Mutating a minibinder against a Desulfitobacterium dehydrogenase component

The surface this binder covered was a stretch of helix, the largely hydrophobic loop that follows it, and parts of the neighbouring loops and a second helix. It belonged to a component of an anaerobic dehydrogenase from Desulfitobacterium, possibly just one domain of that protein. Every structure and binding effect described here was predicted by computer, and none was measured.

Target sequence: MFEMDENVIDRARGYEVLAEIFLKEPSTEGMEGLKAWTDSGSTEKLLELKAILEKIQNEDSELMNLTQEYYDLFFVPVSGRFIPPFESTIRGAKREKGKRIKYGAHWGMQAHQLAALYEKVGFDPGTLEIFEPLKETKIPDHLGLELLFIAYLCRLEDKAAKSGQEITGLRQLQNRMLNDHLLGWLPQFTGELVKLETSGFYSYFAILALELCQEESKSLNETF

Starting binder, a 64-residue design with three helices: MKFNFASEEDKERLIEIAGKKGKYSEEEKEFLVDFWIGYIKGQPYNSDAEEFVEELEELIEERR

Predicted complex (target, then binder):
């Protein structure tokens, strides 16, 4: 398990690391950071990630194959292994017996709810340093944006707590994001993703994100 | 550059890029992203975009 500990800033950092995996193309700098992180400890999760990173290097001495996979999975509908990482599309997914999965339309009810919520609390995806097509299209229910928004709420909670202000509303919004959004579609997304990808990299992080969301929802529910 | 869903040239280019065994060049990535943008903008109003994708996937797999 990714160690998402007790304090709210460490929680925010965990969501941010997970969000970045899906919001950016793989990069040399990003891969170096992940490798360094695997060297910082020996938890079961870190050992799993280390094995995945070593496998990627052995099959290709370059991160170009991982980048190819990022495109094939998330941006090339005709790749044969495409899965759109958007809440509306996964919630609307249908599988008829003997046929390929058919994803729902973008901009379902949940996407509209998120756009309104982002605006209300000042979260502006247009200011983010992320993969340009995602920034340009601004579709709010992307996996990385939903994760990053929870991190944003965590950082608002920290600021409020340090100013002696009430934090219950911010924790309620975090819990709403987990239960009404992420956990409503992330199990299905992860279940389909493991069937489609070959490196183990994106499945590792999607599973970690799902586990984080489940633990966080349980923890937050216990405080209400 | 926008992907033209009515263009046989763009369709053939997409099949060629997605069906090859090599890695995507930077120019090919740009073309694929242009296709993706057109695809996602069409989905809410056009089930034909999904039929388009299904047909092209079959053609691409035949050429692999």
């Amino acid at each position: 398990m990714f160690e998402m500990d007790e304090n709210v800033i460490d929680r925010a950092r965990g969501y941010e690391v997970l969000a970045e995996i899906f919001l950016k193309e793989p990069s040399t700098e990003g891969m170096e950071g992940l490798k360094a992180w695997t060297d910082s400890g020996s938890t079961e999760k870190l050992l799993e990630l280390k094995a995945i990173l070593e496998k990627i290097q052995n099959e290709d001495s370059e991160l170009m194959n991982l980048t190819q996979e990022y495109y094939d999975l998330f941006f090339v509908p005709v790749s044969g292994r495409f899965i759109p990482p958007f809440e509306s599309t996964i919630r609307g997914a249908k599988r008829e017996k003997g046929k390929r999965i058919k994803y729902g339309a973008h901009w379902g009810m949940q996407a509209h709810q998120l756009a309104a919520l982002y605006e209300k609390v000042g979260f502006d995806p247009g200011t983010l340093e992320i993969f340009e097509p995602l920034k340009e299209t601004k579709i709010p229910d992307h996996l990385g944006l939903e994760l990053l928004f929870i991190a944003y709420l965590c950082r608002l909670e920290d600021k409020a707590a340090k100013s002696g202000q009430e934090i219950t509303g911010l924790r309620q919004l975090q819990n709403r994001m987990l239960n009404d959004h992420l956990l409503g579609w992330l199990p299905q997304f992860t279940g389909e993703l493991v069937k489609l990808e070959t490196s183990g990299f994106y499945s590792y992080f999607a599973i970690l994100a799902l586990e984080l969301c489940q633990e966080e929802s349980k923890s937050l529910n216990e405080t209400f | 550059m926008k992907f033209n869903f009515a263009s046989e040239e763009d369709k053939e280019r997409l099949i060629e890029i997605a069906g090859k065994k090599g890695k995507y060049s930077e120019e090919e990535k740009e073309f694929l992203v242009d296709f993706w943008i057109g695809y996602i903008k069409g989905q809410p109003y056009n089930s034909d975009a999904e039929e388009f994708v299904e047909e092209l996937e079959e053609l691409i797999e035949e050429r692999r």

The binder's second helix lay across target F75, V76 and P77, while its first and third helices met target V78. A binder loop carrying K23 and Y24 reached the target helix around M64 to D72. Each trial mutated the parent, meaning the best binder so far.

Trial 1 combined K29Q and F35Y. K29 had rested against target Y71, and F35 against target P77 and V78. The variant underperformed badly in silico. Q29 kept its contact, but Y35 lost V78, and binder K23 let go of target N65. The added hydroxyl may have suited this nonpolar spot poorly.

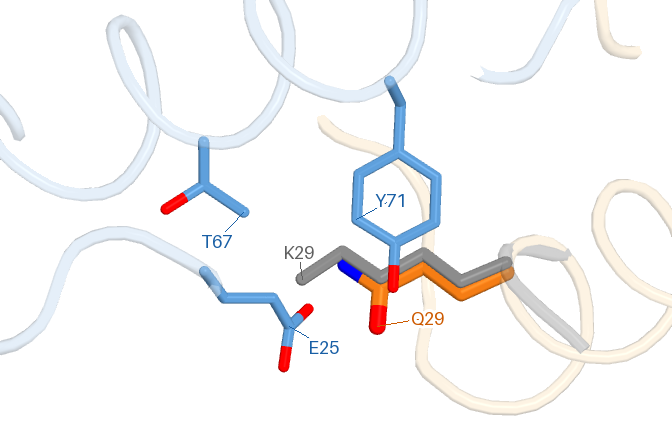
K29Q near target E25, T67 and Y71, with the old side chain gray, the new one orange and target residues blue. Here and below, any dashes link polar atoms that lie close in one sampled model; the discussion ignores those that don't recur across predictions.

Trial 2 changed the same two residues with K29E and F35M. By the model, this binder was less likely to bind. E29 sat close to target E25, where like charges would be expected to repel, and the flexible M35 made no lasting contact. Either could have been the cost.

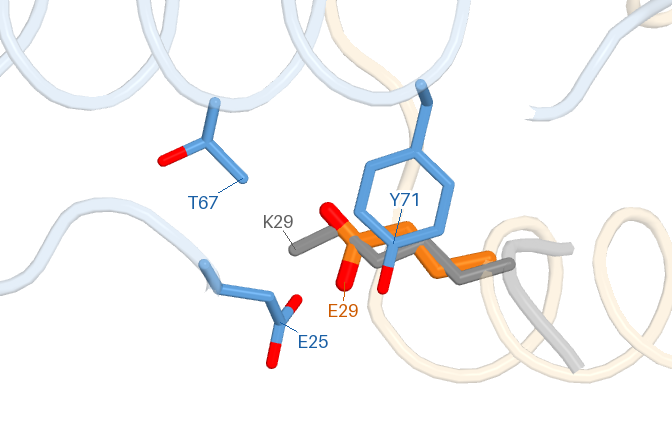
K29E with target E25, T67 and Y71.

Trial 3 made L14T, K29R and P44E. L14 had touched target V78, K29 had touched target Y71, and P44 had grazed target A105 and H106. Computed performance held level, and the parent stayed. R29 added target T67, while the shorter T14 nearly lost V78 and E44 found no partner, so gains and losses may have cancelled.

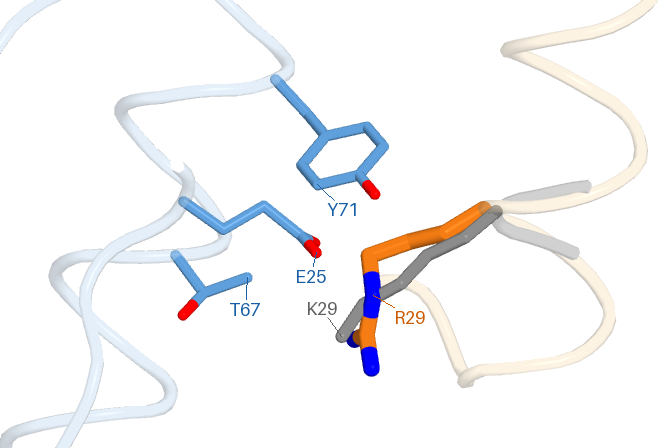
K29R with target E25, T67 and Y71.

Trial 4 brought K23H, W36F and E57A. K23 had met target M64 and N65 and formed a salt bridge with target D60. W36 had spanned target F75, P77, F86, P133, L134 and T137, and E57 had touched target V78, G80 and R100. The variant matched the parent in silico and was not kept. H23 retained a hydrogen bond to N65, and F36 settled among target F75, F82 and F86. Both residues' neighbourhoods seemed adaptable, and the lost salt bridges at 23 and 57 brought no net penalty.

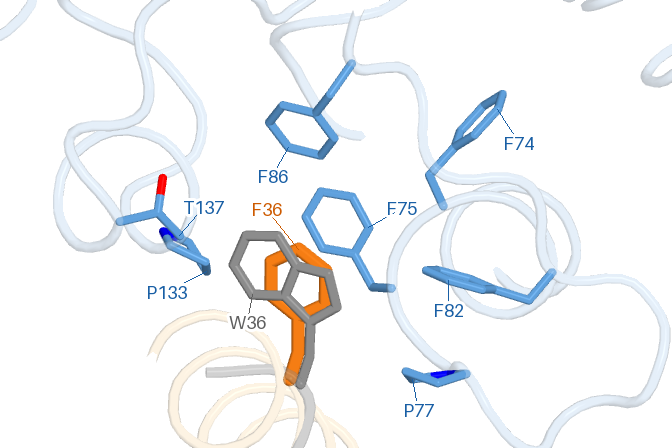
W36F with target F75, P77, F82, F86, P133 and T137.

Trial 5 paired F35Y, at the contact with target P77 and V78, with I37A, where the isoleucine had brushed target E136 and T137. Binding became less likely, by the model. Y35 lost its contacts, and binder W36 came off P77. Since I37 had touched so little, the tyrosine was the likelier cause.

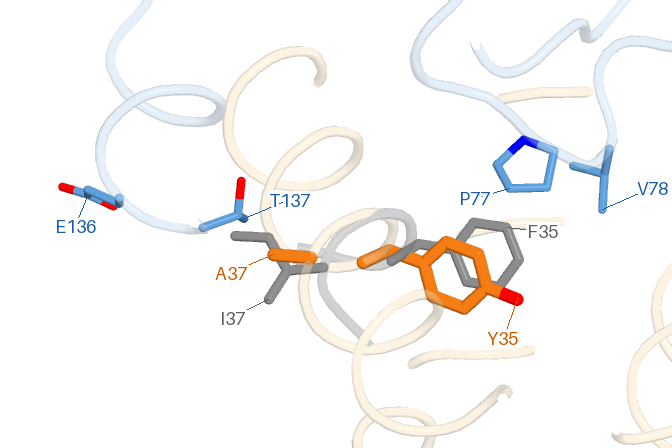
F35Y and I37A with target P77, V78, E136 and T137.

Trial 6 combined K23H, W36Y and P44E. K23 had engaged target D60, M64 and N65, W36 had stretched from target F75 to T137, and P44 had skimmed target A105 and H106. This design outperformed the parent in silico and replaced it. Y36 lay against target F75, P77 and F82 and hydrogen-bonded to H106, which phenylalanine's side chain could not do. E44 hydrogen-bonded to target W107, and binder Q43 to the backbone of H106. Better anchoring to that loop was a plausible reason, though no mutation was tested alone.

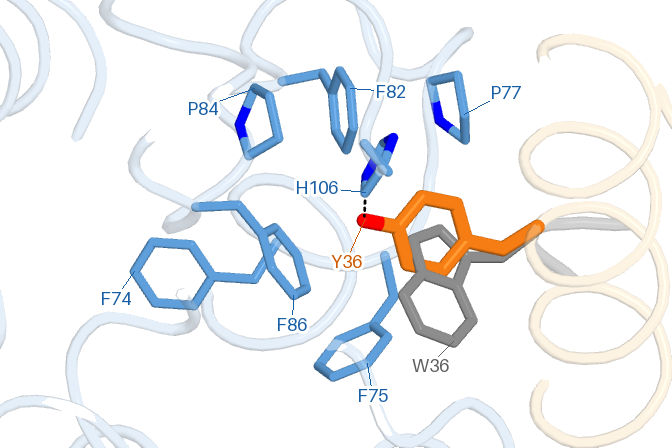
W36Y with target F75, P77, F82, F86 and H106.

Trial 7 made A18S, L32K and E57Y in the new parent. A18 had grazed target V78, E57 had leaned on it, and L32 had covered target V76. The model judged the variant far less likely to bind and could not place it reliably. That left no contacts to read, though a charge against the nonpolar V76 was a reasonable suspect.

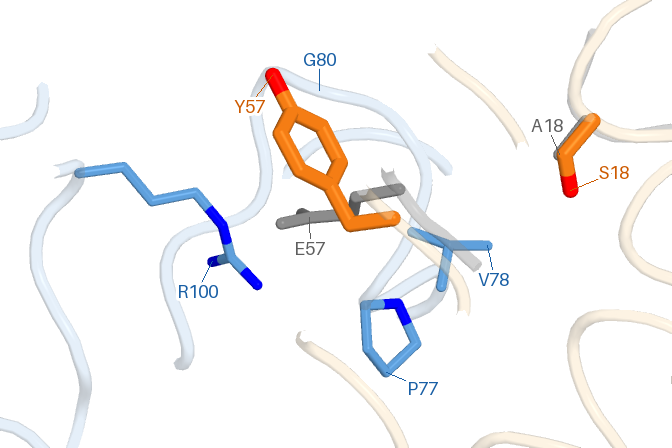
E57Y and A18S with target P77, V78, G80 and R100.

Trial 8 introduced I37N and I40Q. I37 had lain at the fringe of target E136 and T137, and I40 against target H106 and I139. The pair underperformed in silico. Q40 kept H106 but lost I139, and the binder shifted, breaking hydrogen bonds to target N65 and Q68. The isoleucines may have steadied the helix in a way that polar amides could not.

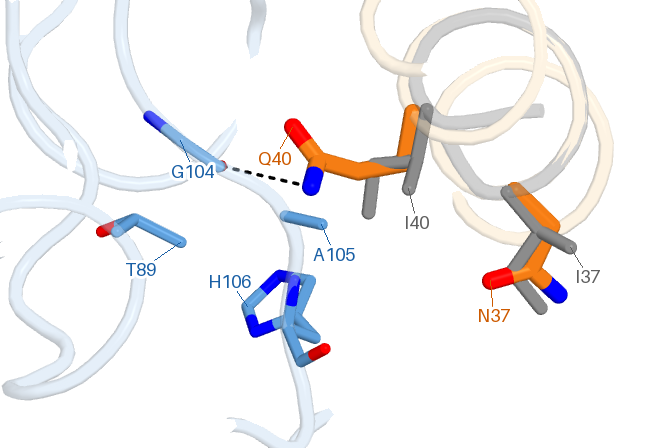
I40Q and I37N with target G104, A105 and H106, the old binder overlaid on the new pose.

Trial 9 tested L32F, F35D and E57F. L32 had contacted target V76, F35 target P77 and V78, and E57 also V78. A steep drop in predicted performance followed. F32 spread onto target Y71 and F75, and F57 moved to target R100, but D35 held nothing and binder Y36 lost target P77 and F82. The new rings apparently could not make up for what was lost along the hydrophobic loop.

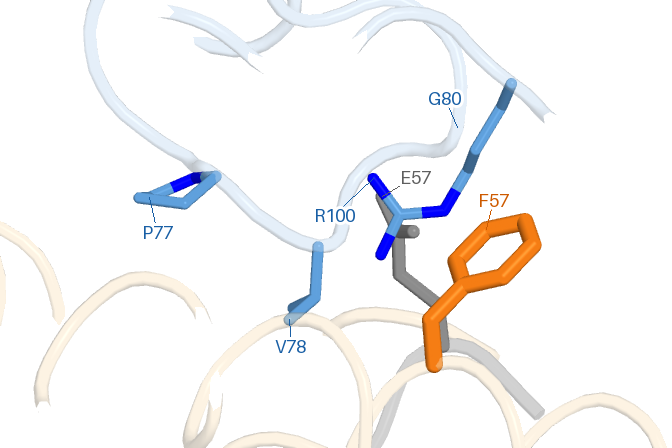
E57F with target P77, V78, G80 and R100.

Trial 10 joined G19A to K29R. G19 had no regular target contact, while K29 lay on target Y71 and formed a salt bridge with target E25. By the model, the result was more likely to bind, and it became the parent. R29 kept Y71 without the salt bridge, A19 stayed off the target, and binder H23 gained target Q68. These contacts explained little. Alanine may have stabilized the first helix, as it favors helices more than glycine does, but its effect was not separated from the arginine's.

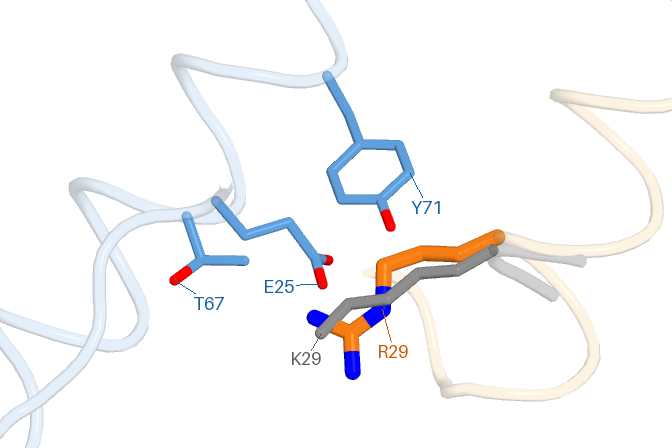
K29R beside target E25, T67 and Y71.

Trial 11 made E57A and E58D. In this parent, E57 touched target V78 and formed a salt bridge with target R100, while E58 had no partner. Predicted binding was essentially unchanged, and the parent was retained. D58 took over the salt bridge, suggesting that either position could supply the negative charge.

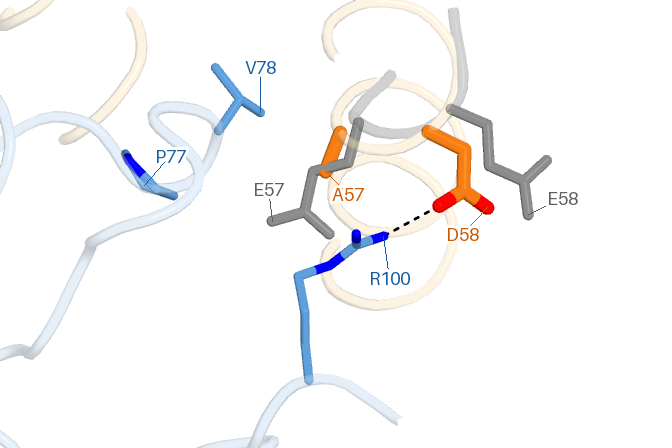
E57A and E58D with target P77, V78 and R100.

Trial 12 repeated E57A and E58D beside target R100 and added V33A, where the valine had touched target P133. This combination fell far behind the parent in silico. A33 met target F75 instead, binder Y36 lost its hydrogen bond to target H106, and neither A57 nor D58 held the target. Only V33A distinguished this trial from the previous one, so the valine probably helped seat the second helix.

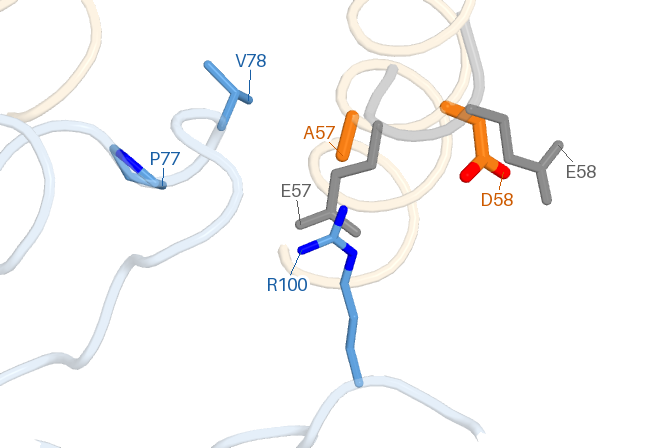
E57A and E58D beside target P77, V78 and R100.

Trial 13 combined L32D, E50L and I60Q. L32 had covered target V76, E50 had brushed target Y103, and I60 had rested on target V78. The variant was much less likely to bind, by the model, and no dependable placement emerged. Making two hydrophobic contacts polar was the probable cause, since burying a charge or an amide costs interactions with water.

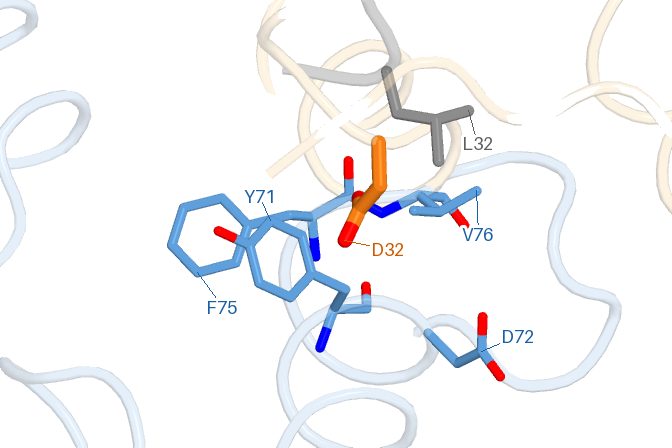
L32D with target Y71, D72, F75 and V76, the variant superimposed on the parent's pose.

Trial 14 made R29A, E44L and R64Q. R29 had lain against target Y71, E44 against target W107, and R64 lightly against target S79. In silico, the variant underperformed by a wide margin. Its position on the target was uncertain, so contacts offered no explanation, although both ends of the second helix had lost a polar side chain.

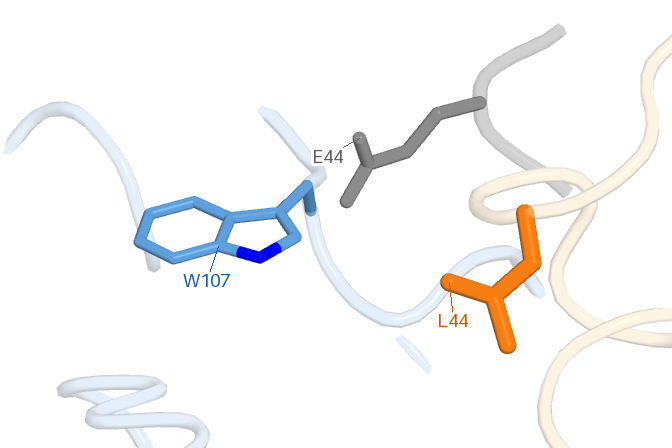
E44L with target W107, the variant superimposed on the parent's pose.

Trial 15 paired V33A with Y39W, at residues that had touched target P133 and P77, respectively. The model rated binding less likely. A33 scarcely reached P133. W39 extended to target F82 and H106, but binder Y36 lost P77 and F82, so the larger ring may simply have displaced its neighbour.

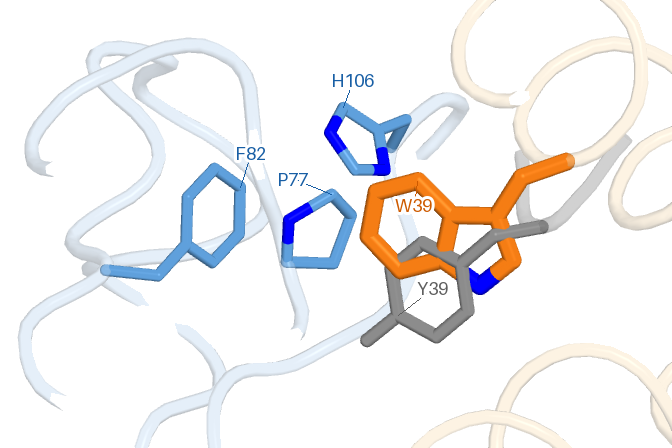
Y39W with target P77, F82 and H106.

Trial 16 tried L32V, at the contact with target V76, and E50L, at the edge of target Y103. The parent outperformed this variant in silico. V32 kept V76 and added target Y71, but L50 touched nothing steadily, and binder Y36 again lost target P77 and F82. Valine's shorter, branched side chain may have changed how the helix sat.

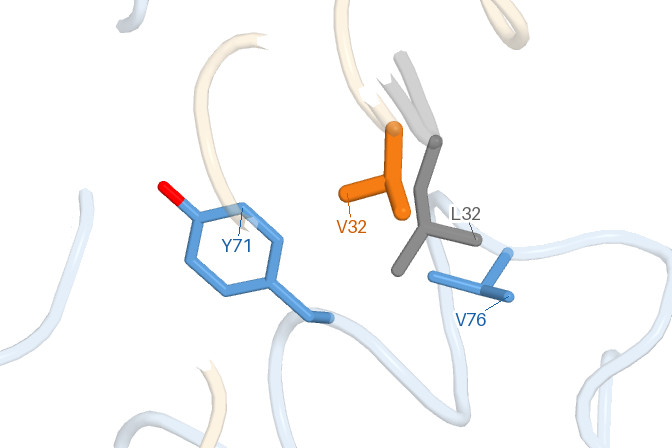
L32V with target Y71 and V76.

Trial 17 made Y24M and E44A. Y24 had touched target Q68, Y71 and D72, hydrogen-bonding to D72, and E44 had touched target W107. Binding was far less likely, by the model. M24 kept the backbone hydrogen bond to Q68 but lost D72, and A44 lost W107. Binder Y36 and Q43 also gave up hydrogen bonds to target H106, so two separate anchors appeared to have weakened together.

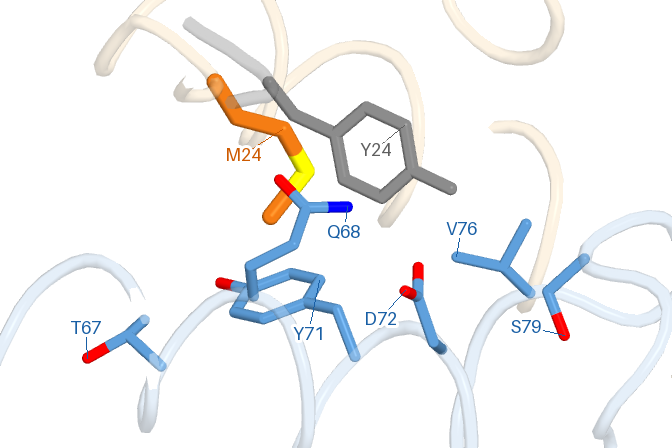
Y24M with target Q68, Y71, D72 and V76.

The best design came from trial 10 and carried G19A, K23H, K29R, W36Y and P44E. It outperformed the starting binder in silico, with a confidently predicted interface.

Final binder: MKFNFASEEDKERLIEIAAKKGHYSEEEREFLVDFYIGYIKGQEYNSDAEEFVEELEELIEERR

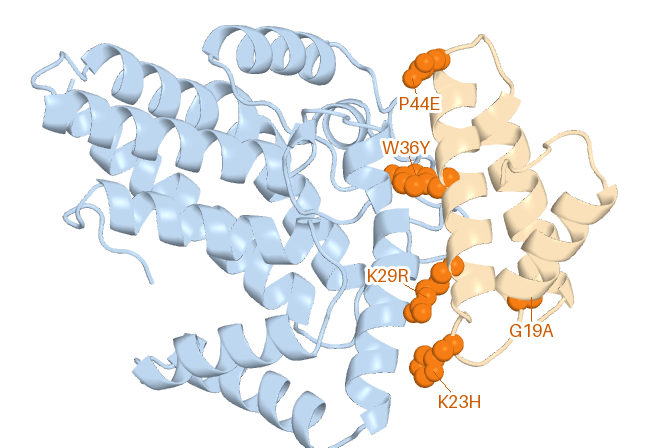
The final complex, with the target pale blue, the binder pale orange and the side chains that differ from the start as orange spheres.

The predictions favored hydrophobic cover for target V76, P77 and V78, chiefly from binder L32, F35, Y39, V53 and I60, with V33 against target P133 and I40 against target I139. Around that centre, they favored side chains that could both pack and hydrogen-bond: binder H23 at target N65, Y24 at target D72, and Y36 and Q43 at target H106. They also favored designs with glutamate at 44 beside target W107, a long positive side chain at 29 over target Y71, and alanine at 19. Binder position 57 was more forgiving.

The changes to avoid, by the model, were charges at binder 32 or 35, an acid at 29 near target E25, a smaller residue at 33, and polar replacements for the isoleucines. Most of these were tested only in combination. Extra contacts from a bigger ring were no guarantee of predicted benefit, especially when binder Y36 lost its place against target P77 and F82.